Side-chain swaps in a nanobody against a Parcubacteria BRCT domain

The target is a BRCT domain-containing protein from the Parcubacteria group.

Target sequence: MHIKPTDISKYFNKLSIEDLQRIEDIGPTVAASIYNWFHDAQNVKLLEKLDRSGVKVEVPRSHLTGDHPRGGRFQGKSFVLTGELESVTRDEAKEKIRALGGDVSSSVSKNTDYVVVGKNPGSKYDKAMELGVKIIDEKEFLRTIKD

Starting nanobody, numbered sequentially rather than by an antibody scheme: QVQLQESGGGLVQAGGSLRLSCAASERSVNFLVMGWFRQGPGKEREFAAAIPKPGGKAYYADSVKGRFTISRDNDKNTVYLQMNSLKPDDTAVYYCAADTTFNSKQVGLPSGYRYWGQGTQVTVSS

Modelled complex:
Amino acid sequence: MHIKPTDISKYFNKLSIEDLQRIEDIGPTVAASIYNWFHDAQNVKLLEKLDRSGVKVEVPRSHLTGDHPRGGRFQGKSFVLTGELESVTRDEAKEKIRALGGDVSSSVSKNTDYVVVGKNPGSKYDKAMELGVKIIDEKEFLRTIKD
Amino acid sequence: QVQLQESGGGLVQAGGSLRLSCAASERSVNFLVMGWFRQGPGKEREFAAAIPKPGGKAYYADSVKGRFTISRDNDKNTVYLQMNSLKPDDTAVYYCAADTTFNSKQVGLPSGYRYWGQGTQVTVSS
């Protein structure tokens, strides 16, 4: 699905700094930067210029298999798996992550975006808690890769 | 729809104890964190305690450390809050909260929790 650059401006113009902070990993400083960018007339004008030039923004579709934008969902995201997965093998989980542009690491670091936790997780679960890395269970992980 | 139901609230004298319970309507949901927030008269909702796994590290607001103990039973999707040495300042509506994800940096923030109960009143008289 494609949208116009000006549609992006219209969407973000309706959001307050508080609204933006509801997005995961967005704090007050980043929220203010986003808010100020979309309320700056020069930046809105830039988006209008891109629109007039025929630039389109691709938006992932969540409901069509052939049209789903699969390769960008986890782009630049790092995963660690821990514990025993019930619905898929670890190799299947890694393949699904990589198919969506993600990376799978063997250890948890502050740069890890998600730890997927199965049954009887070991020290990687505790490390994720210590470092403040987001932990998701297998069910939530599978729900995310379907969309 | 998963619902959280609190119980155990009531009126207690200062220095007394109460035990709150909160159970999920469906046991199949795997909550990675369960906890309690509270809202006193004229105040914003504030963090009290949370626990990401049974027997694991619990998180407490400074105002309740040493007096409150959180525990959970994963088999029943139930979280408990043992409140001892209660003070009038502990008077509040206590809300059960839970989420299927967990980030320790967001444990004290309401935005870290997708599921909420309707609340149970705790009143501590002097």

Every structure and outcome here is a computational prediction, and none comes from an experiment.

The first variant makes two swaps in the binder's CDR3, N103L and R114E. In the starting design, Asn103 rests against the target's Lys134, and Arg114 sits near a like charge, the target's Arg143. The binder with these swaps is predicted to underperform the starting design, which remains the incumbent, our best design so far. The variant has no reliable pose, so its contacts cannot be read. Reversing the charge at 114 might seem to relieve repulsion, but the target's Glu140 is also nearby and could repel a glutamate. The leucine may equally be responsible.

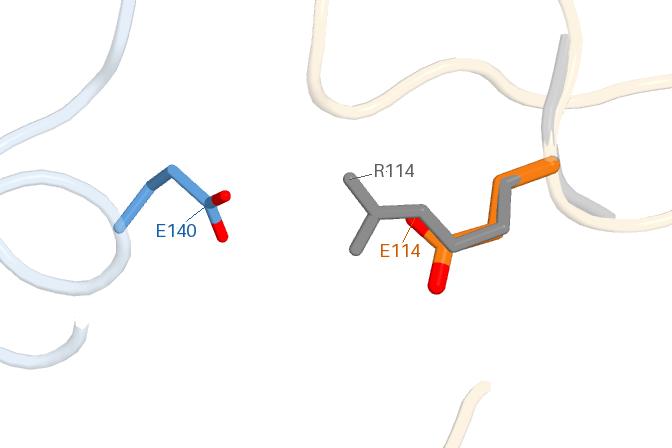
R114E near the target's Glu140, with the variant laid onto the earlier pose, the old side chain in gray, the new one in orange and target residues in blue. The close-ups each come from a single predicted structure, whose polar contacts are dashed; the text follows the consensus of the predictions, so the two can differ.

The next variant pairs L32I in CDR1 with T100L in CDR3. Leu32 nestles against the target's strand residues Val117, Ile135, Ile136 and Asp137, while Thr100 only grazes the target's Ile136, Asp137 and Glu140. The predicted effect on binding is negative, and the incumbent stays. Again no dependable pose emerges. Isoleucine branches closer to the backbone than leucine and may fit the strand surface less well, while leucine at 100 brings a greasy group toward acidic residues. Either could account for the loss.

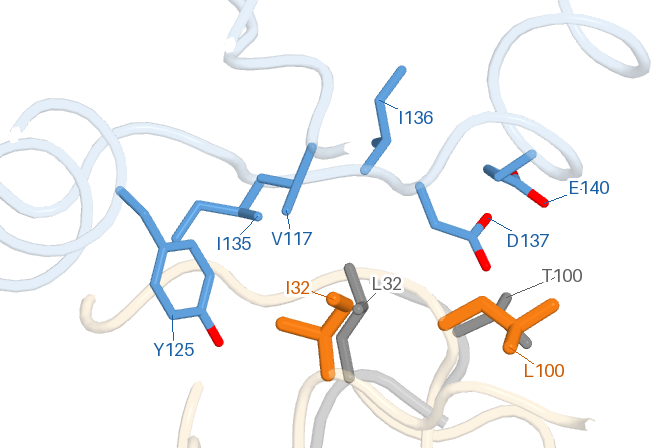
L32I and T100L with the target's Val117, Tyr125, Ile135, Ile136, Asp137 and Glu140.

T100I and S104R both change CDR3. Thr100 has only the light contacts just described, whereas Ser104 lies against the target's helical Met129 and hydrogen-bonds to its backbone. Carrying these swaps, the binder is expected to bind worse than the incumbent, so neither is kept. Its placement on the target is uncertain. Both swaps replace a small hydroxyl-bearing side chain with something larger, so crowding or lost hydrogen bonding is a plausible cause.

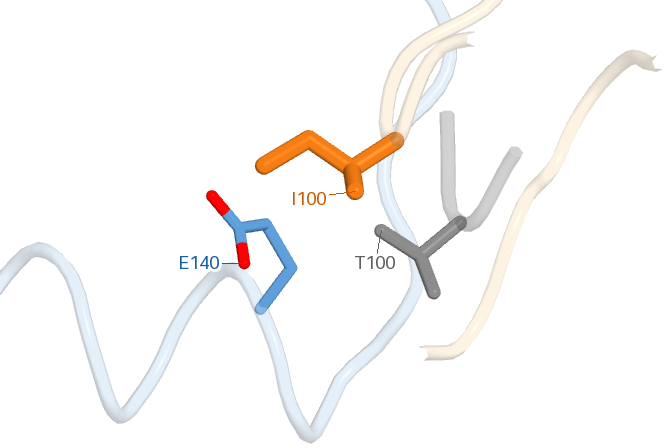
T100I beside the target's Glu140.

P54Y is a single swap in CDR2, where Pro54 makes no lasting contact with the target. Following it, the modelled complex is far more stable, and this variant becomes the incumbent. Tyr54 lies against the target's Val117, Pro121 and Tyr125, and forms a backbone hydrogen bond with Tyr125. Elsewhere, the binder's Asn103 gains a hydrogen bond to the backbone of the target's Gly132. The binder's Lys53 leaves the target's Tyr125, and the binder's Ser28 loses its backbone hydrogen bond to the target's Lys139. The gain belongs to this one swap, probably because a broad aromatic ring covers a hydrophobic patch that proline left unused.

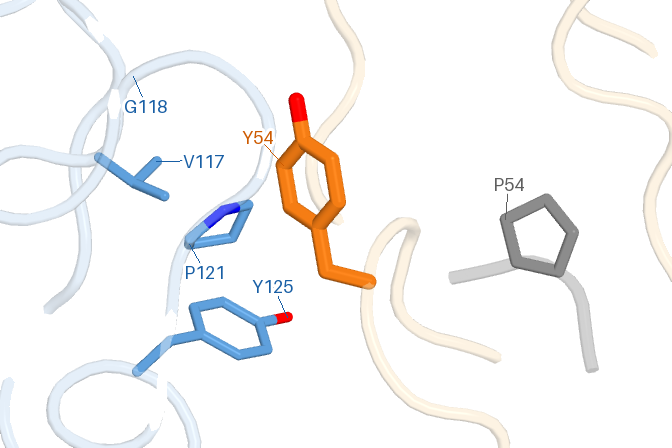
P54Y with the target's Val117, Gly118, Pro121 and Tyr125, the old binder laid onto the new pose.

Now consider F102L with L109V, both in CDR3. Phe102 presses against the target's Met129 and Ile135 and pairs with Ile135 through a backbone-to-backbone hydrogen bond. Leu109 has no persistent contact with the target. Carrying these swaps, the binder forms a predicted interaction far weaker than the incumbent's, and both are dropped. No convincing pose is found. Losing the ring is the likelier cause, since leucine may not fill the same space between helix and strand, although Leu109 could matter by supporting the loop's shape.

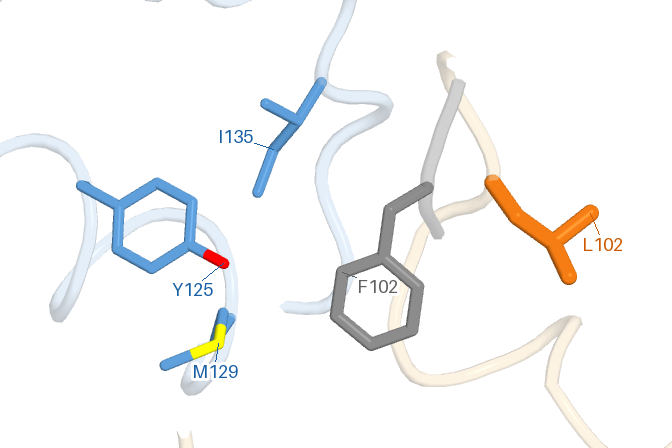
F102L with the target's Tyr125, Met129 and Ile135, the variant laid onto the earlier pose.

T101V and G112A also fall in CDR3. Thr101 sits against the target's Lys134, Ile136 and Glu140, and Gly112 makes no regular contact. Predicted affinity improves, and the incumbent now carries both swaps along with P54Y. Val101 touches the same residues as threonine did, Ala112 stays clear of the target, and the binder's Asn103 settles against the target's Gly132. These contacts explain little by themselves. Valine trades threonine's hydroxyl for a methyl, which may suit Ile136, and alanine may stiffen the loop, but the credit cannot be divided.

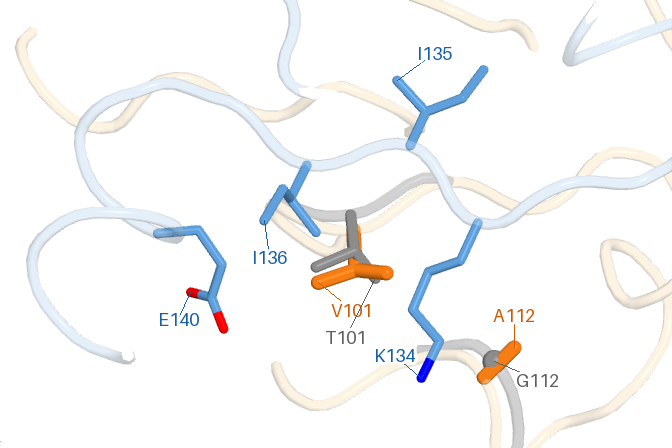
T101V and G112A with the target's Lys134, Ile135, Ile136 and Glu140.

Another CDR3 pair is T100K and K105T. In the current incumbent, Thr100 hydrogen-bonds to the target's Glu140, and Lys105 leans on the target's loop residue Gly132. The binder with these swaps is predicted to fall far short of the incumbent, which stays. Lys100 merely brushes the target's Ile135 and Glu140, and Thr105 scarcely reaches Gly132. The binder also loses Leu32's contact with the target's Asp137, as well as Val101's contact and Arg114's salt bridge with the target's Glu140. A lysine near acidic residues looks attractive, but this one forms no salt bridge, and its length may disturb its neighbours. The shorter side chain at 105 may contribute too.

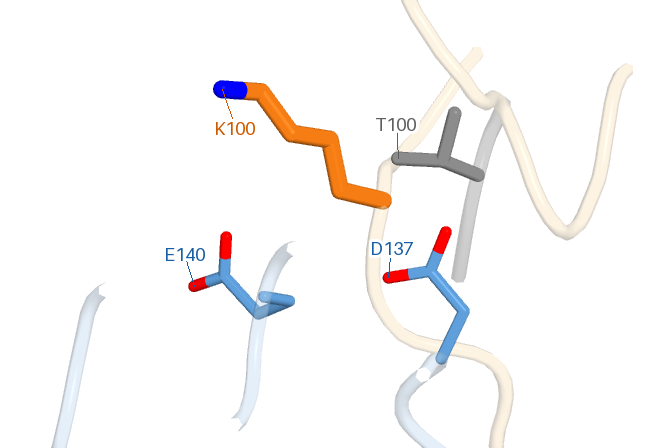
T100K with the target's Asp137 and Glu140.

N30S in CDR1 comes together with S104A in CDR3. Asn30 touches and hydrogen-bonds to the target's Asp137, and Ser104 still holds its hydrogen bond to the backbone of the target's Met129. The computed effect on binding is strongly negative, leaving the incumbent unchanged. The variant cannot be placed with confidence. Serine at 30 may be too short to reach Asp137, and alanine at 104 has no hydroxyl to offer, so hydrogen bonds could be lost in both loops at once.

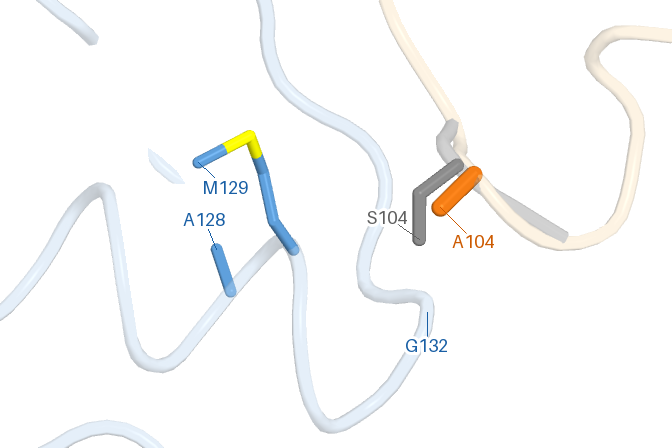
S104A with the target's Ala128, Met129 and Gly132, the variant laid onto the earlier pose.

S104A appears again, this time with R114K. Ser104 has its contact with the target's Met129, and Arg114 forms a salt bridge with the target's Glu140 while lying near the target's Arg143. Carrying these swaps, the binder is expected to bind about as well as the incumbent, which keeps its place. Ala104 still touches Met129 without the hydrogen bond, Lys114 has no stable contact, and the binder's Thr100 loses its hydrogen bond to Glu140. Those polar contacts therefore seem dispensable here, unless relief from Arg143 offsets their loss. Since alanine at 104 can be tolerated, suspicion for the previous result shifts toward N30S.

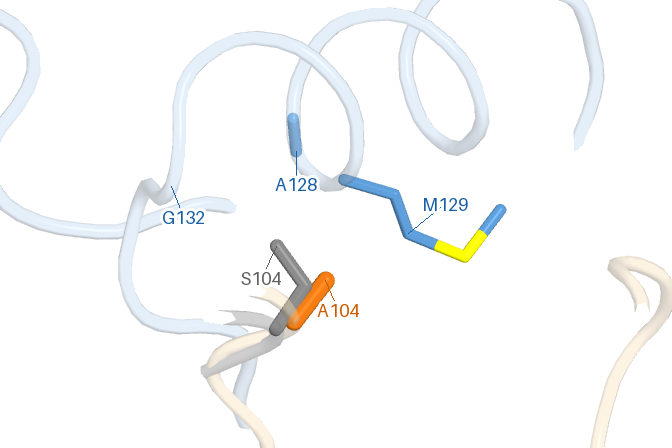
S104A with the target's Ala128, Met129 and Gly132.

The following variant combines S28E in CDR1 with S104I in CDR3. In this incumbent, Ser28 again has its backbone hydrogen bond to the target's Lys139, and Ser104 sits against the target's Met129. With these swaps, the modelled complex is much less stable, and neither carries forward. Glu28 only skims Lys139 despite their opposite charges, and Ile104 touches the target's Gly132 instead of Met129. The binder's Phe102 comes away from the target's Ile135, and the binder's Asn103 loses its hold on Gly132. A bulky residue at 104 probably displaces this stretch of CDR3, which would fit the tolerance of alanine and the poor result with arginine, though the glutamate is not cleared.

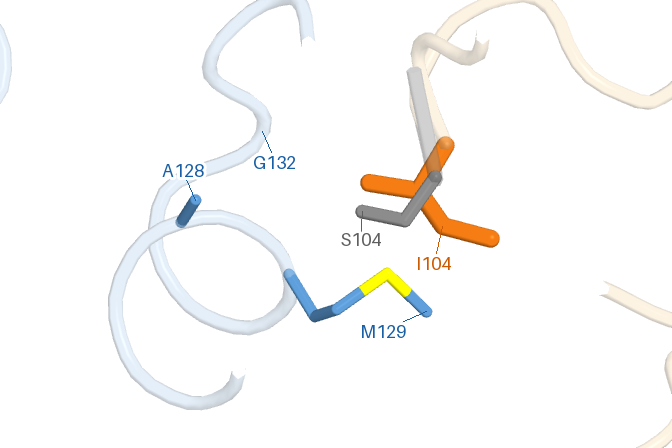
S104I with the target's Ala128, Met129 and Gly132.

G55N changes CDR2 while N103D changes CDR3. Gly55 is only just in contact with the target's Tyr125, and Asn103 rests on the target's Gly132 and hydrogen-bonds to its backbone. Carrying these swaps, the binder is predicted to interact far more weakly than the incumbent, and both are discarded. Asn55 lies against Tyr125 and hydrogen-bonds to the target's Asp126, while Asp103 leaves Gly132 for the target's Lys134. Because position 55 gains contacts, N103D is the stronger suspect. Asparagine's amide can donate a hydrogen bond to a backbone carbonyl, and aspartate's carboxylate cannot.

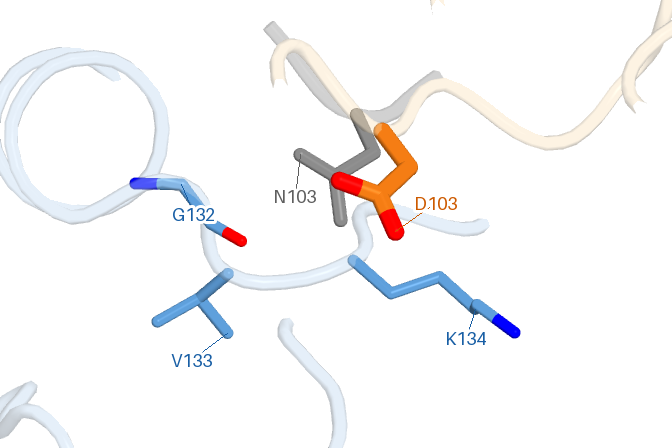
N103D with the target's Gly132, Val133 and Lys134.

Next, G55D is paired with V101A. Gly55 grazes the target's Tyr125, and Val101 fits against the target's Lys134, Ile136 and Glu140. Predicted affinity is compromised, so the incumbent holds. Asp55 touches the target's Met129, as the binder's Pro52 now does, but it also brings a negative charge close to the target's Asp126. Ala101 keeps contact only with Ile136. Charge repulsion and a thinner hydrophobic contact are both reasonable explanations, and this variant cannot separate them.

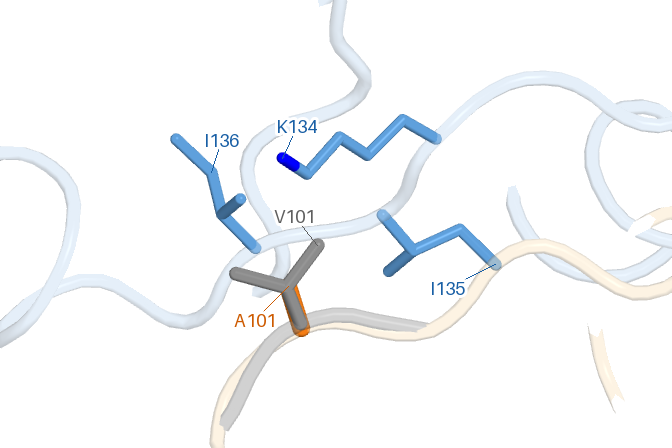
V101A with the target's Lys134, Ile135 and Ile136, the old binder laid onto the new pose.

Y54T revisits CDR2 on its own. Tyr54 covers the target's Val117, Pro121 and Tyr125 and has a backbone hydrogen bond with Tyr125. The binder with Y54T is predicted to underperform the incumbent, so tyrosine stays. Thr54 preserves the hydrogen bond but gives up the packing. This suggests that the large ring itself matters, beyond any benefit from simply removing the original proline.

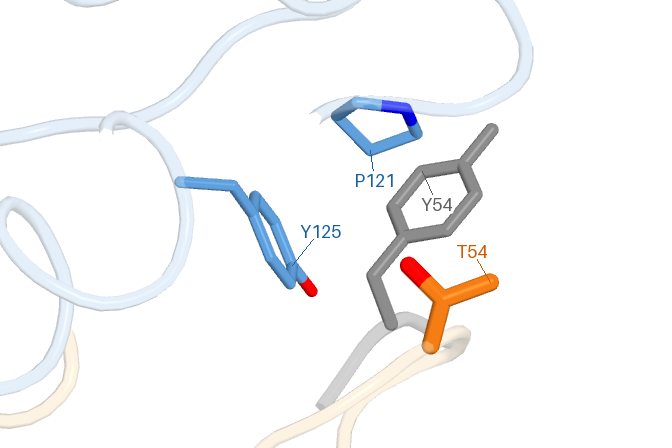
Y54T with the target's Pro121 and Tyr125, the old binder laid onto the new pose.

G55K and T100S change CDR2 and CDR3 respectively. Gly55 has only its slight contact with the target's Tyr125, and Thr100 hydrogen-bonds to the target's Glu140. The predicted effect on binding is positive, and this variant becomes the incumbent. Lys55 lies along Tyr125 and forms a salt bridge with the target's Asp126, the charge that aspartate at this position would repel. Ser100 keeps the bond to Glu140 and adds a backbone-to-backbone hydrogen bond with the target's Asp137, perhaps because losing a methyl lets the loop come closer. Both swaps look useful, but neither is tested alone.

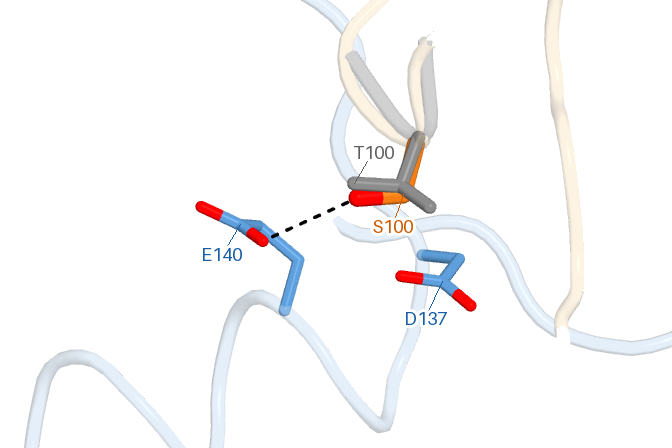
T100S with the target's Asp137 and Glu140.

S28K alters CDR1, where Ser28 makes its backbone hydrogen bond to the target's Lys139. Carrying S28K, the binder is expected to bind much like the incumbent, and the swap is not adopted. Lys28 finds no consistent partner, while the binder's Phe102 picks up a contact with the target's Tyr125. The bond to Lys139 appears to be worth little, consistent with its loss during the large gain from P54Y.

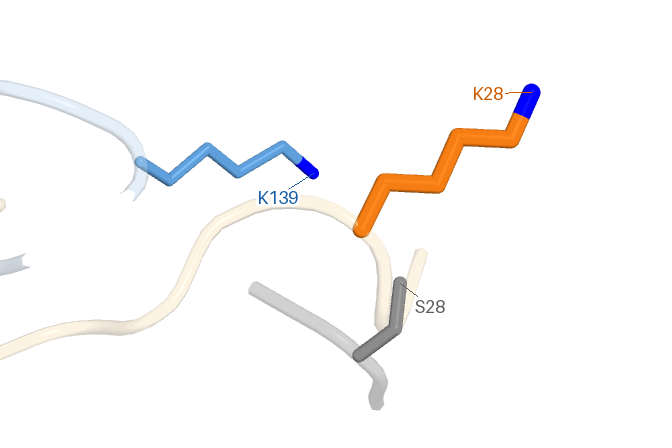
S28K near the target's Lys139.

The best design overall carries P54Y, G55K, T100S, T101V and G112A. It is predicted to bind far better than the starting nanobody, with moderate confidence in the modelled interface.

Final sequence: QVQLQESGGGLVQAGGSLRLSCAASERSVNFLVMGWFRQGPGKEREFAAAIPKYKGKAYYADSVKGRFTISRDNDKNTVYLQMNSLKPDDTAVYYCAADSVFNSKQVGLPSAYRYWGQGTQVTVSS

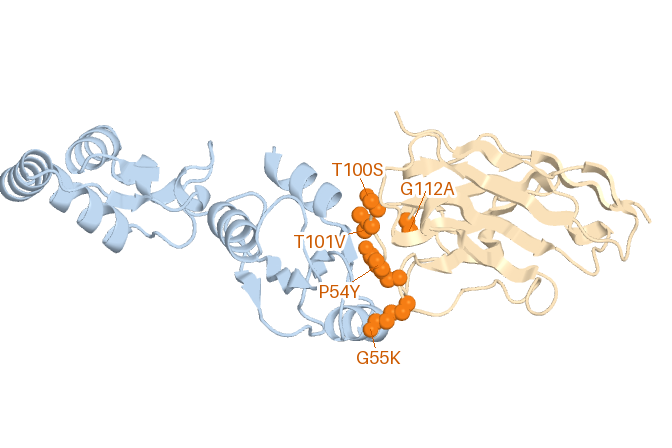
The whole final complex, with the target in pale blue, the binder in pale orange and side chains that differ from the start as orange spheres.

For this target, the predictions most clearly favor a large aromatic residue at binder position 54, covering the target's Val117, Pro121 and Tyr125. The remaining preferences rest mostly on paired swaps and are less certain. They favor lysine at 55 facing the target's Asp126, and hydrophobic support along the target's Ile135 and Ile136 from the binder's Leu32, Val101 and Phe102, whose ring also meets the target's Met129. Binder positions 30 and 103 appear to need asparagine's amide, for the target's Asp137 and Gly132 respectively. Position 100 suits a small hydroxyl-bearing residue near the target's Asp137 and Glu140, and 104 should stay small beside Met129. Lys105 and Ala112 are worth retaining in the binder, while 28 and 114 both tolerate lysine.

The predictions argue against bulk at binder positions 100 and 104, against shrinking 54, 101 or 102, and against acidic residues at 55 and 103 and possibly 28 and 114. A nearby opposite charge on the target is not enough to justify a swap, since the new side chain must also fit.